User: An arginine reaches from a loop beside a patch of mostly small, nonpolar residues on an NAD(P)/FAD-dependent oxidoreductase from Microbacterium. How does a nanobody meet this site?

The target, possibly one domain of the enzyme: MSVTSVLVAGAGPRGFAASTAFARRGLEVALVERGRERPGDGELEPGGDVRLELTLVGAVDVDSHVEAELSNGRVENYDAIVIADGRAAEQVAAGASSHRVFVLGDADDIEALADRVIRGGAQSPR

The starting nanobody: QVQLQESGGGLVQPGGSLRLSCAASGLVDSIFATGWFRQAPGKEREFVAMILMKIGMADYADSVKGRFTISRDNGKNTVYLQMDSLKPEDTAVYYCAAALEYTDDYSDPDNYDSWGQGTQVTVSS

Structure prediction before any mutation:
Amino acid sequence: MSVTSVLVAGAGPRGFAASTAFARRGLEVALVERGRERPGDGELEPGGDVRLELTLVGAVDVDSHVEAELSNGRVENYDAIVIADGRAAEQVAAGASSHRVFVLGDADDIEALADRVIRGGAQSPR
Amino acid sequence: QVQLQESGGGLVQPGGSLRLSCAASGLVDSIFATGWFRQAPGKEREFVAMILMKIGMADYADSVKGRFTISRDNGKNTVYLQMDSLKPEDTAVYYCAAALEYTDDYSDPDNYDSWGQGTQVTVSS
Repeated sequence: MSVTSVLVAGAGPRGFAASTAFARRGLEVALVERGRERPGDGELEPGGDVRLELTLVGAVDVDSHVEAELSNGRVENYDAIVIADGRAAEQVAAGASSHRVFVLGDADDIEALADRVIRGGAQSPR
Repeated sequence: QVQLQESGGGLVQPGGSLRLSCAASGLVDSIFATGWFRQAPGKEREFVAMILMKIGMADYADSVKGRFTISRDNGKNTVYLQMDSLKPEDTAVYYCAAALEYTDDYSDPDNYDSWGQGTQVTVSS
């Protein structure tokens, strides 16, 4: 299974940059942001979707994908989740890391993260 | 409105097990998360576990992780707390609670809108 869709939680400068890196690699990107203002000039690549006043509440890795519950009560499916709003993985995914849930920290290399996200979904499921 | 009723408390020896139930009635589909809290005599109410009702994501206090398991039934009307490897320090009144809105911190009792009456758990030799 290859990664084709990704949810990025948090649209600060690094979350937006990560979303752009994913879009350049051909992924469908959804970017959710707690605030009311669109980040940047809206230069996210075609196929990107910036959704304001929305945050990731929790996620469960169900092997074939991640079920993501959003603050509006909707449950959406993604191949991967990137947490870029300062929260640790256990605050969102019940303390368990999965090969589909990633954290973008302040010191992380965004291009390397994007490569890991894509490779993580290419591994054989167990 | 949502009403909650706990059951399953009792007296058990150290190392034993108990299963608590939290039955919800009323507007049960409005529950975002169900939590378990506990309060020992002279102490503040503390977080034990929570579960997101739609996707089943669960989280636990460090002191119970690996020993307690929160779950829900198919109808999502009842939430369970399976308590294994019980210790004397687990002795408390256990409360279930329902959060009806999103919050950043489901470990904070102030973010829960409805509470049960509590059930006593006593772990003693």

Reply: The structures and effects on binding are all computed, so treat them as plausible estimates rather than measurements. Numbering is sequential along each chain, not an antibody scheme.

That arginine, the target's Arg34, pairs with Asp104 and hydrogen-bonds to Tyr102 in the nanobody's CDR3. CDR2 lies across the target's strands, and Phe32 of CDR1 rests beside it. Each trial mutates the template, the best nanobody so far.

User: What happens with asparagine in place of Met57 and serine in place of Asp59?

Reply: The pair ranks worse, with no reliable pose. Met57, in CDR2, lies against the target's Gly58, Val60, Ala93 and Ala94, while Asp59 has no steady partner. A short, polar amide probably suits that nonpolar surface poorly.

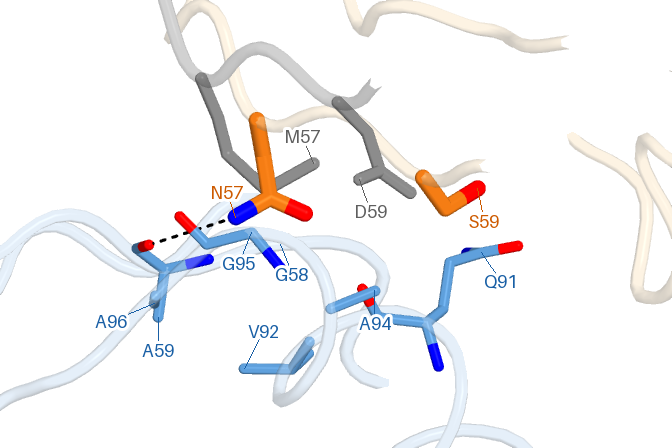
Asparagine in place of Met57 and serine in place of Asp59 near target Gly58 and Ala94, with old side chains gray, new ones orange and target residues blue. Here and below, any dashes link polar atoms that lie close in one sampled model; the description keeps to bonds found in a majority of the models.

User: And lysine in place of both Phe32 and Leu52?

Reply: That ranks far worse, and the placement becomes uncertain. Phe32 covers the target's Glu69 and Gly73, and Leu52 of CDR2 meets its Val57. Burying charged groups there could be costly, even with a glutamate nearby.

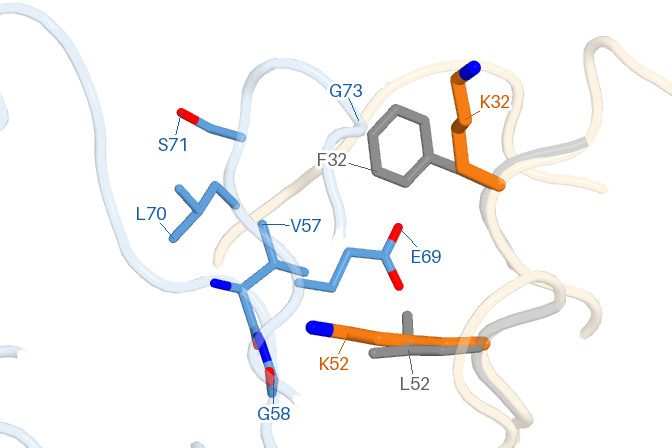
Lysine in place of Phe32 and Leu52, overlaid on the template's pose near target Val57, Glu69 and Gly73.

User: How about valine in place of Phe32 and threonine in place of Ala58?

Reply: This trial ranks far better and becomes the template. Val32 makes no steady contact, and Thr58 in CDR2 only grazes the target's Ala94. However, the nanobody's Tyr102 now packs against the target's Glu69 and Gly73, the phenylalanine's former partners, and hydrogen-bonds to Glu69. Removing the ring may make room for the tyrosine, though neither mutation is tested alone.

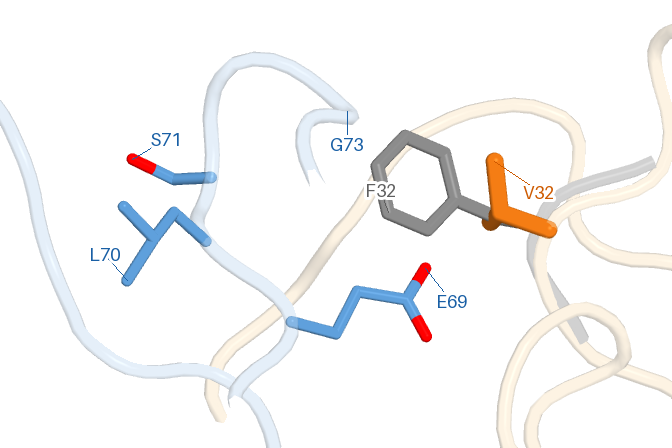
Valine in place of Phe32, near target Glu69 and Gly73.

User: What of alanine in place of Ile55 with lysine in place of Asp104?

Reply: The ranking is far worse, and no convincing complex forms. Ile55 of CDR2 spans the target's Gly58, Ala59, Val60, Glu69 and Val75, more than a methyl group can cover. Lys104 also puts a positive charge where aspartate pairs with the target's Arg34. Either could be responsible.

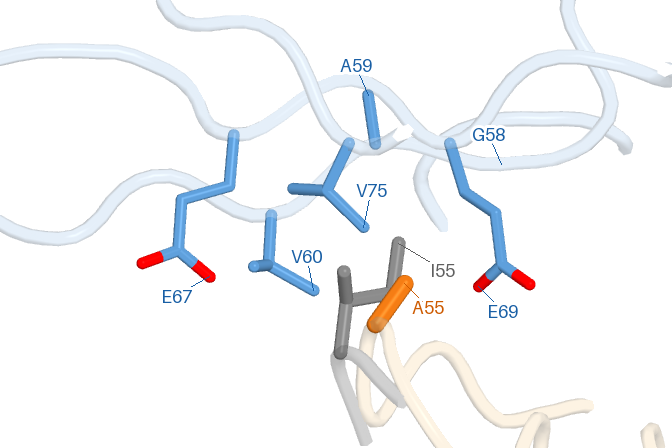
Alanine in place of Ile55, overlaid on the template's pose near target Val60, Glu69 and Val75.

User: Suppose arginine goes in place of Lys54 and phenylalanine in place of Met57?

Reply: Together they rank far worse, leaving the pose unresolved. Lys54 of CDR2 lies along the target's Glu69 and Val75 and hydrogen-bonds to its Gly73 backbone. Arginine keeps the charge but has a broader tip, and a rigid ring may not settle where methionine bends, so shape is a plausible problem.

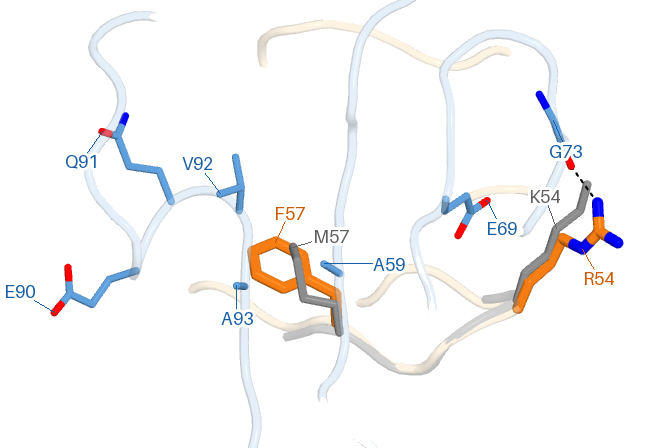
Arginine in place of Lys54 and phenylalanine in place of Met57, near target Glu69, Gly73 and Val92.

User: Leucine in place of Tyr102, with asparagine in place of Asp104?

Reply: This variant ranks far worse and has no dependable pose. Tyr102 contacts the target's Val57, Glu69, Ser71 and Gly73, and leucine offers neither its ring nor its hydroxyl. Asparagine resembles aspartate but lacks the charge for a salt bridge to the target's Arg34.

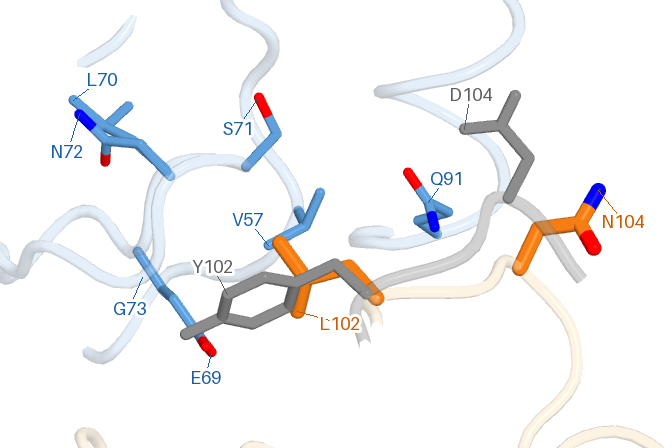
Leucine in place of Tyr102 and asparagine in place of Asp104, with target Val57, Glu69 and Ser71.

User: What about isoleucine in place of Thr58 and arginine in place of Asp104?

Reply: It ranks far worse, without a clear docking position. Thr58 scarcely reaches the target, so the likelier cause is Arg104, which would face the like charge of the target's Arg34.

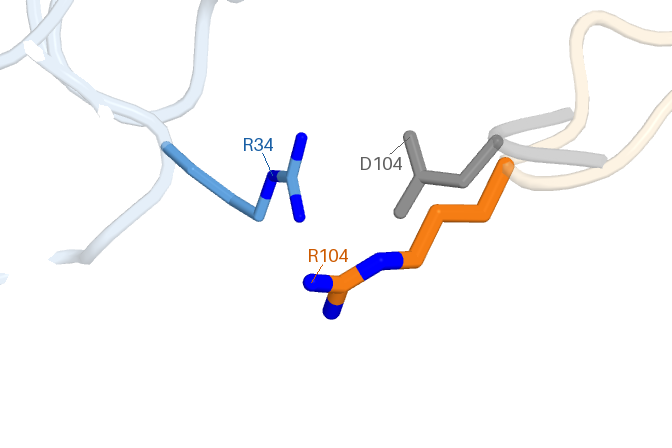
Arginine in place of Asp104, overlaid on the template's pose near target Arg34.

User: And serine in place of Asp59 with glutamate in place of Asp110?

Reply: These rank better, and both carry forward. Ser59 brushes the target's Ala94 just as aspartate does, and position 110 in CDR3 has no steady contact either way. The nanobody's Met57 trades the target's Ala93 for Gly95, but the contacts do not really explain the gain.

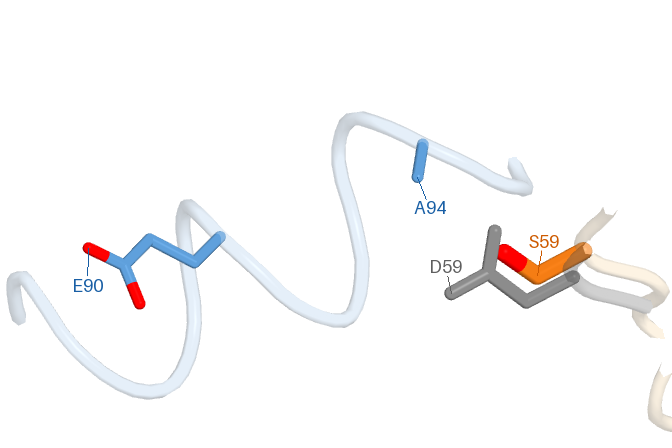
Serine in place of Asp59, near target Glu90 and Ala94.

User: How do serine in place of Lys54 and isoleucine in place of Ser59 fare?

Reply: They rank far worse, with no trustworthy pose. Serine is probably too short to reproduce the lysine's packing or its bond to the target's Gly73 backbone. Isoleucine's branched bulk near the target's Ala94 may also contribute.

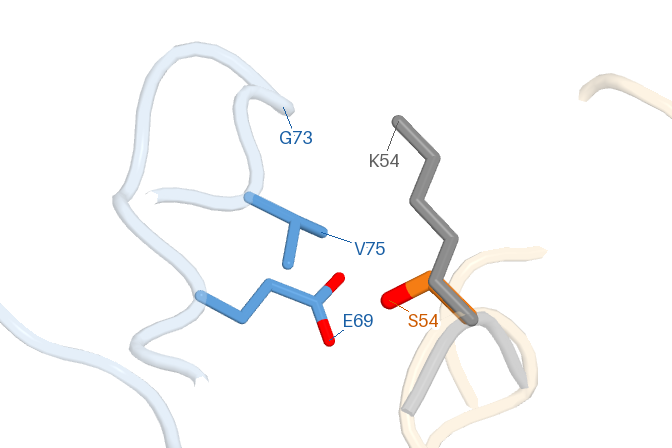
Serine in place of Lys54, overlaid on the template's pose near target Glu69, Gly73 and Val75.

User: Leucine in place of Ser59, and aspartate in place of Leu100?

Reply: The result ranks better and is the new template. Where serine only skims the target's Ala94, Leu59 packs against both Ala94 and Gln91 on the helix. The backbone of the nanobody's Tyr106 also gains a hydrogen bond to that Gln91. Leucine's reach plausibly helps, although Asp100 in CDR3, with no steady contact before or after, could act indirectly.

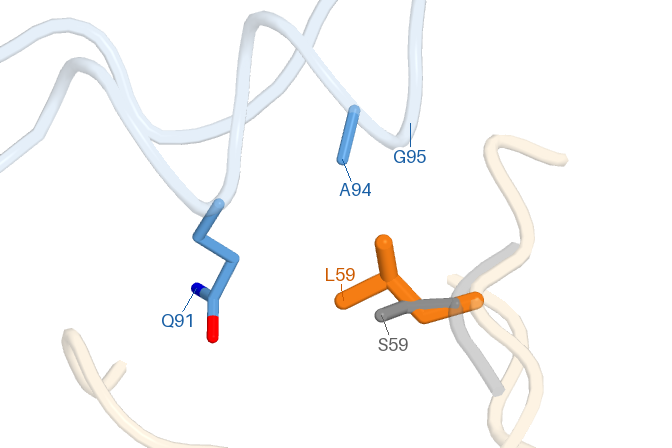
Leucine in place of Ser59, near target Gln91, Ala94 and Gly95.

User: What follows from isoleucine in place of Met57 and aspartate in place of Leu59?

Reply: A far worse ranking, and an uncertain pose. The template's Met57 fits against the target's Gly58, Val60 and Gly95, where branched isoleucine may sit awkwardly. Aspartate also replaces leucine's nonpolar surface against the helix with a charge.

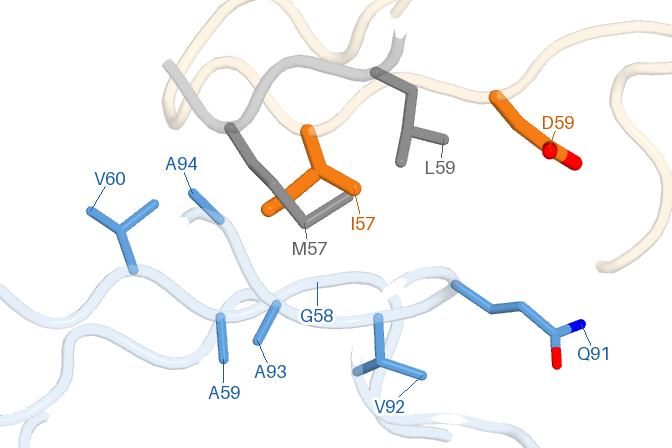
Isoleucine in place of Met57 and aspartate in place of Leu59, near target Val60, Gln91 and Ala94.

User: And isoleucine in place of Met57 with serine in place of Thr103?

Reply: That too ranks far worse and yields no reliable complex. Thr103 of CDR3 bonds to the target's Gln91 through its own backbone, which serine should be able to do, so suspicion falls on Ile57.

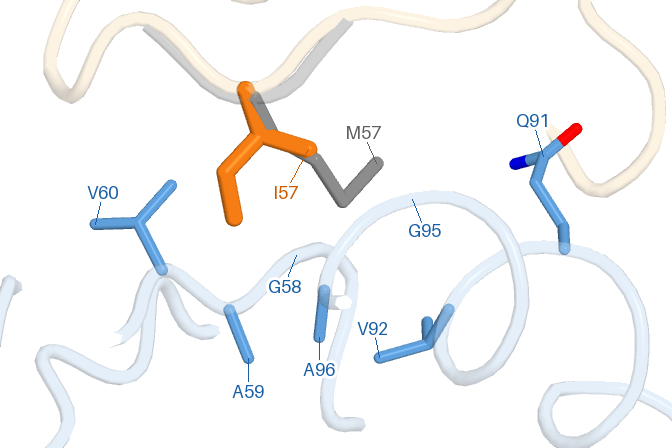
Isoleucine in place of Met57, overlaid on the template's pose near target Gly58, Val60 and Gly95.

User: What about serine in place of Thr103 and leucine in place of Tyr106?

Reply: The pair ranks about the same, so the template stays. Both CDR3 positions keep their backbone bonds to the target's Gln91, and leucine packs against it as tyrosine does. The ring appears dispensable, and the tolerance of Ser103 strengthens the case against Ile57.

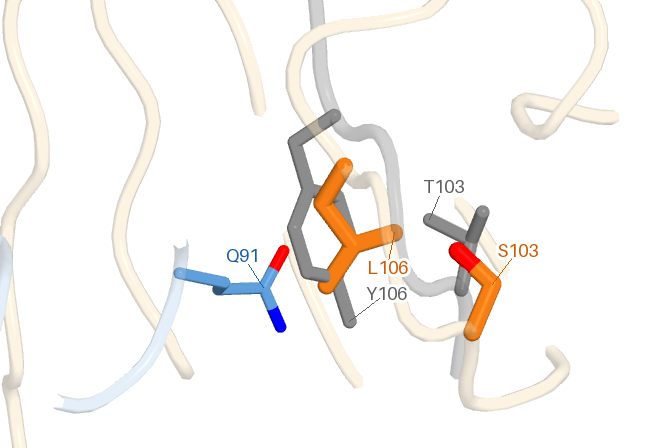
Serine in place of Thr103 and leucine in place of Tyr106, beside target Gln91.

User: Phenylalanine in place of Gly56, with arginine in place of Asp104?

Reply: This ranks far worse, with no settled pose. The template's Asp104 pairs with the target's Arg34 and lies against its Arg87, so another arginine would probably be repelled. Gly56 just touches the target's Val60, and a ring there might crowd CDR2.

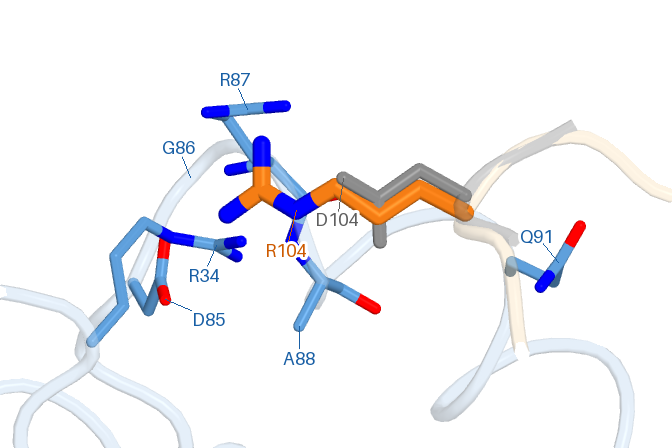
Arginine in place of Asp104, overlaid on the template's pose near target Arg34 and Arg87.

User: How about isoleucine in place of Met57 and glycine in place of Ala99?

Reply: The trial ranks far worse, and the docking is unclear. Ala99 has no steady target contact, though glycine could loosen CDR3. Ile57 fares badly with each different partner, suggesting that the surface around the target's Gly58 and Gly95 prefers a slender, flexible chain.

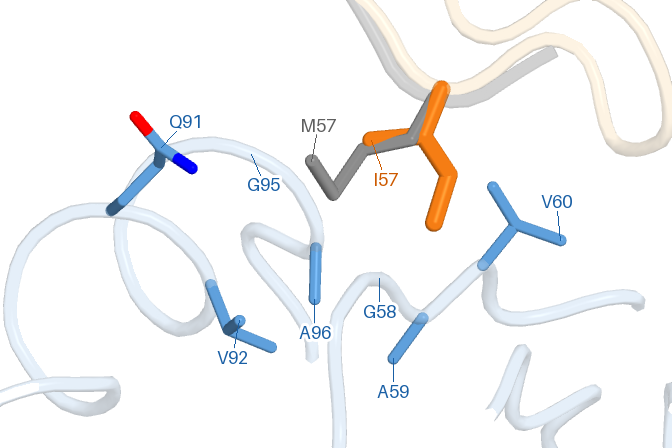
Isoleucine in place of Met57, overlaid on the template's pose near target Gly58, Val60 and Gly95.

User: And valine in place of Ile55 with threonine in place of Met57?

Reply: They rank far worse, although a pose survives. Val55 loses the target's Ala59. Thr57 hydrogen-bonds to that residue's backbone and still meets Gly95, but gives up Gly58 and Val60. The nanobody's Tyr106 also loses its bond to the target's Gln91. The new polar contact apparently cannot repay these losses.

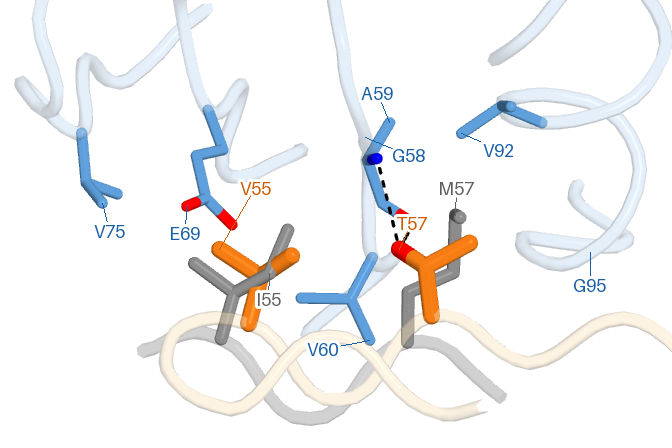
Valine in place of Ile55 and threonine in place of Met57, near target Gly58, Ala59 and Val60.

User: What of valine in place of Leu52 and isoleucine in place of Thr103?

Reply: The variant ranks far worse and lacks a credible pose. Leu52 only lightly touches the target's Val57, Gly58 and Glu69, and Thr103 bonds through its backbone, so the contacts explain little. Either mutation might disturb the shape of its loop.

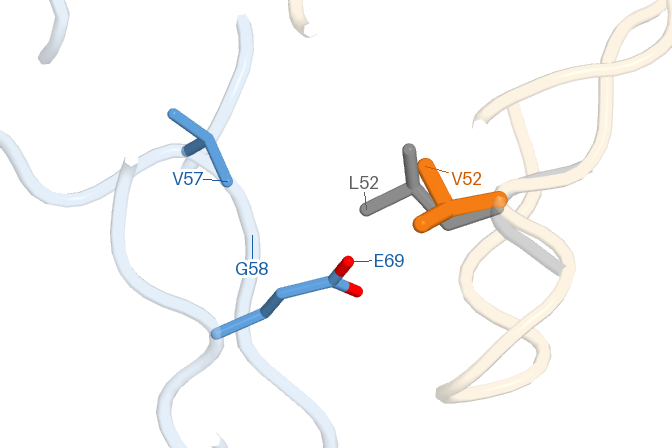
Valine in place of Leu52, overlaid on the template's pose near target Val57, Gly58 and Glu69.

User: Methionine in place of Asp105, and valine in place of Tyr106?

Reply: This pair ranks worse. Position 105 in CDR3 only grazes the target's Gln91 with either side chain. Val106 still packs against Gln91 but loses the backbone bond that tyrosine and leucine both keep. Branching close to the backbone may be why, though Met105 could share the blame.

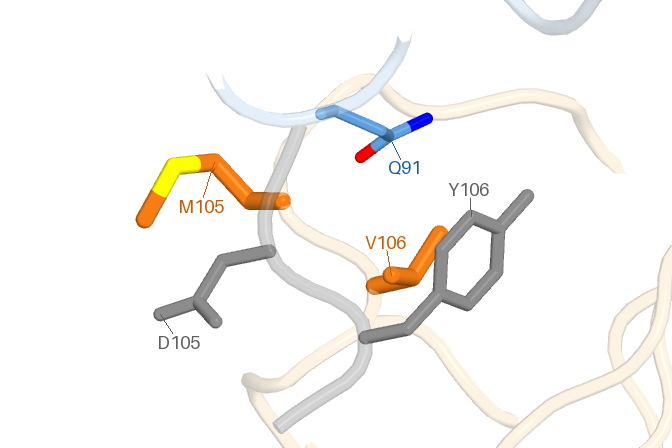
Methionine in place of Asp105 and valine in place of Tyr106, beside target Gln91.

User: Which design is best overall?

Reply: The template carrying Val32, Thr58, Leu59, Asp100 and Glu110. It ranks far better than the start and has a confidently predicted interface.

Its sequence: QVQLQESGGGLVQPGGSLRLSCAASGLVDSIVATGWFRQAPGKEREFVAMILMKIGMTLYADSVKGRFTISRDNGKNTVYLQMDSLKPEDTAVYYCAAADEYTDDYSDPENYDSWGQGTQVTVSS

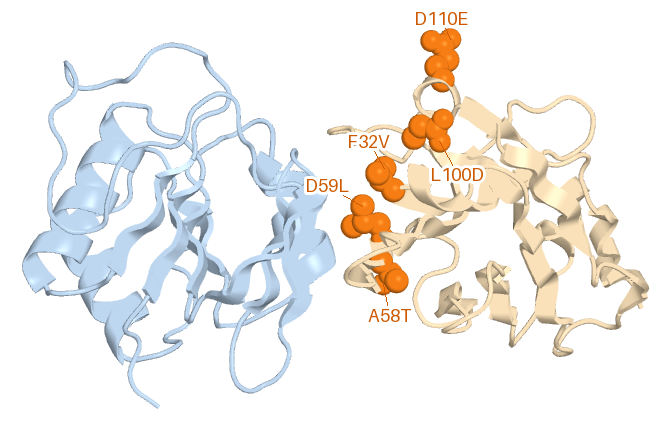
The final complex, with the target pale blue, the nanobody pale orange and side chains that differ from the start as orange spheres.

User: So what does this target want from a binder?

Reply: With the caveat that mutations come in pairs, the predictions favor close CDR2 packing: Lys54 reaching the target's Gly73 backbone, Ile55 covering its strands, flexible Met57 beside its glycines, and Leu59 against its helix. In CDR3, they favor Tyr102 bonding to the target's Glu69, perhaps helped by a small nonpolar residue at binder position 32, and negatively charged Asp104 facing the target's Arg34 and Arg87. Binder positions 103 and 106 bond to the target's Gln91 through their backbones and tolerate serine and leucine, respectively.

On the binder, the predictions argue against removing or reversing the charge at 104, shortening 54 or 55, putting branched, aromatic or short polar side chains at 57, and placing lysines at 32 and 52.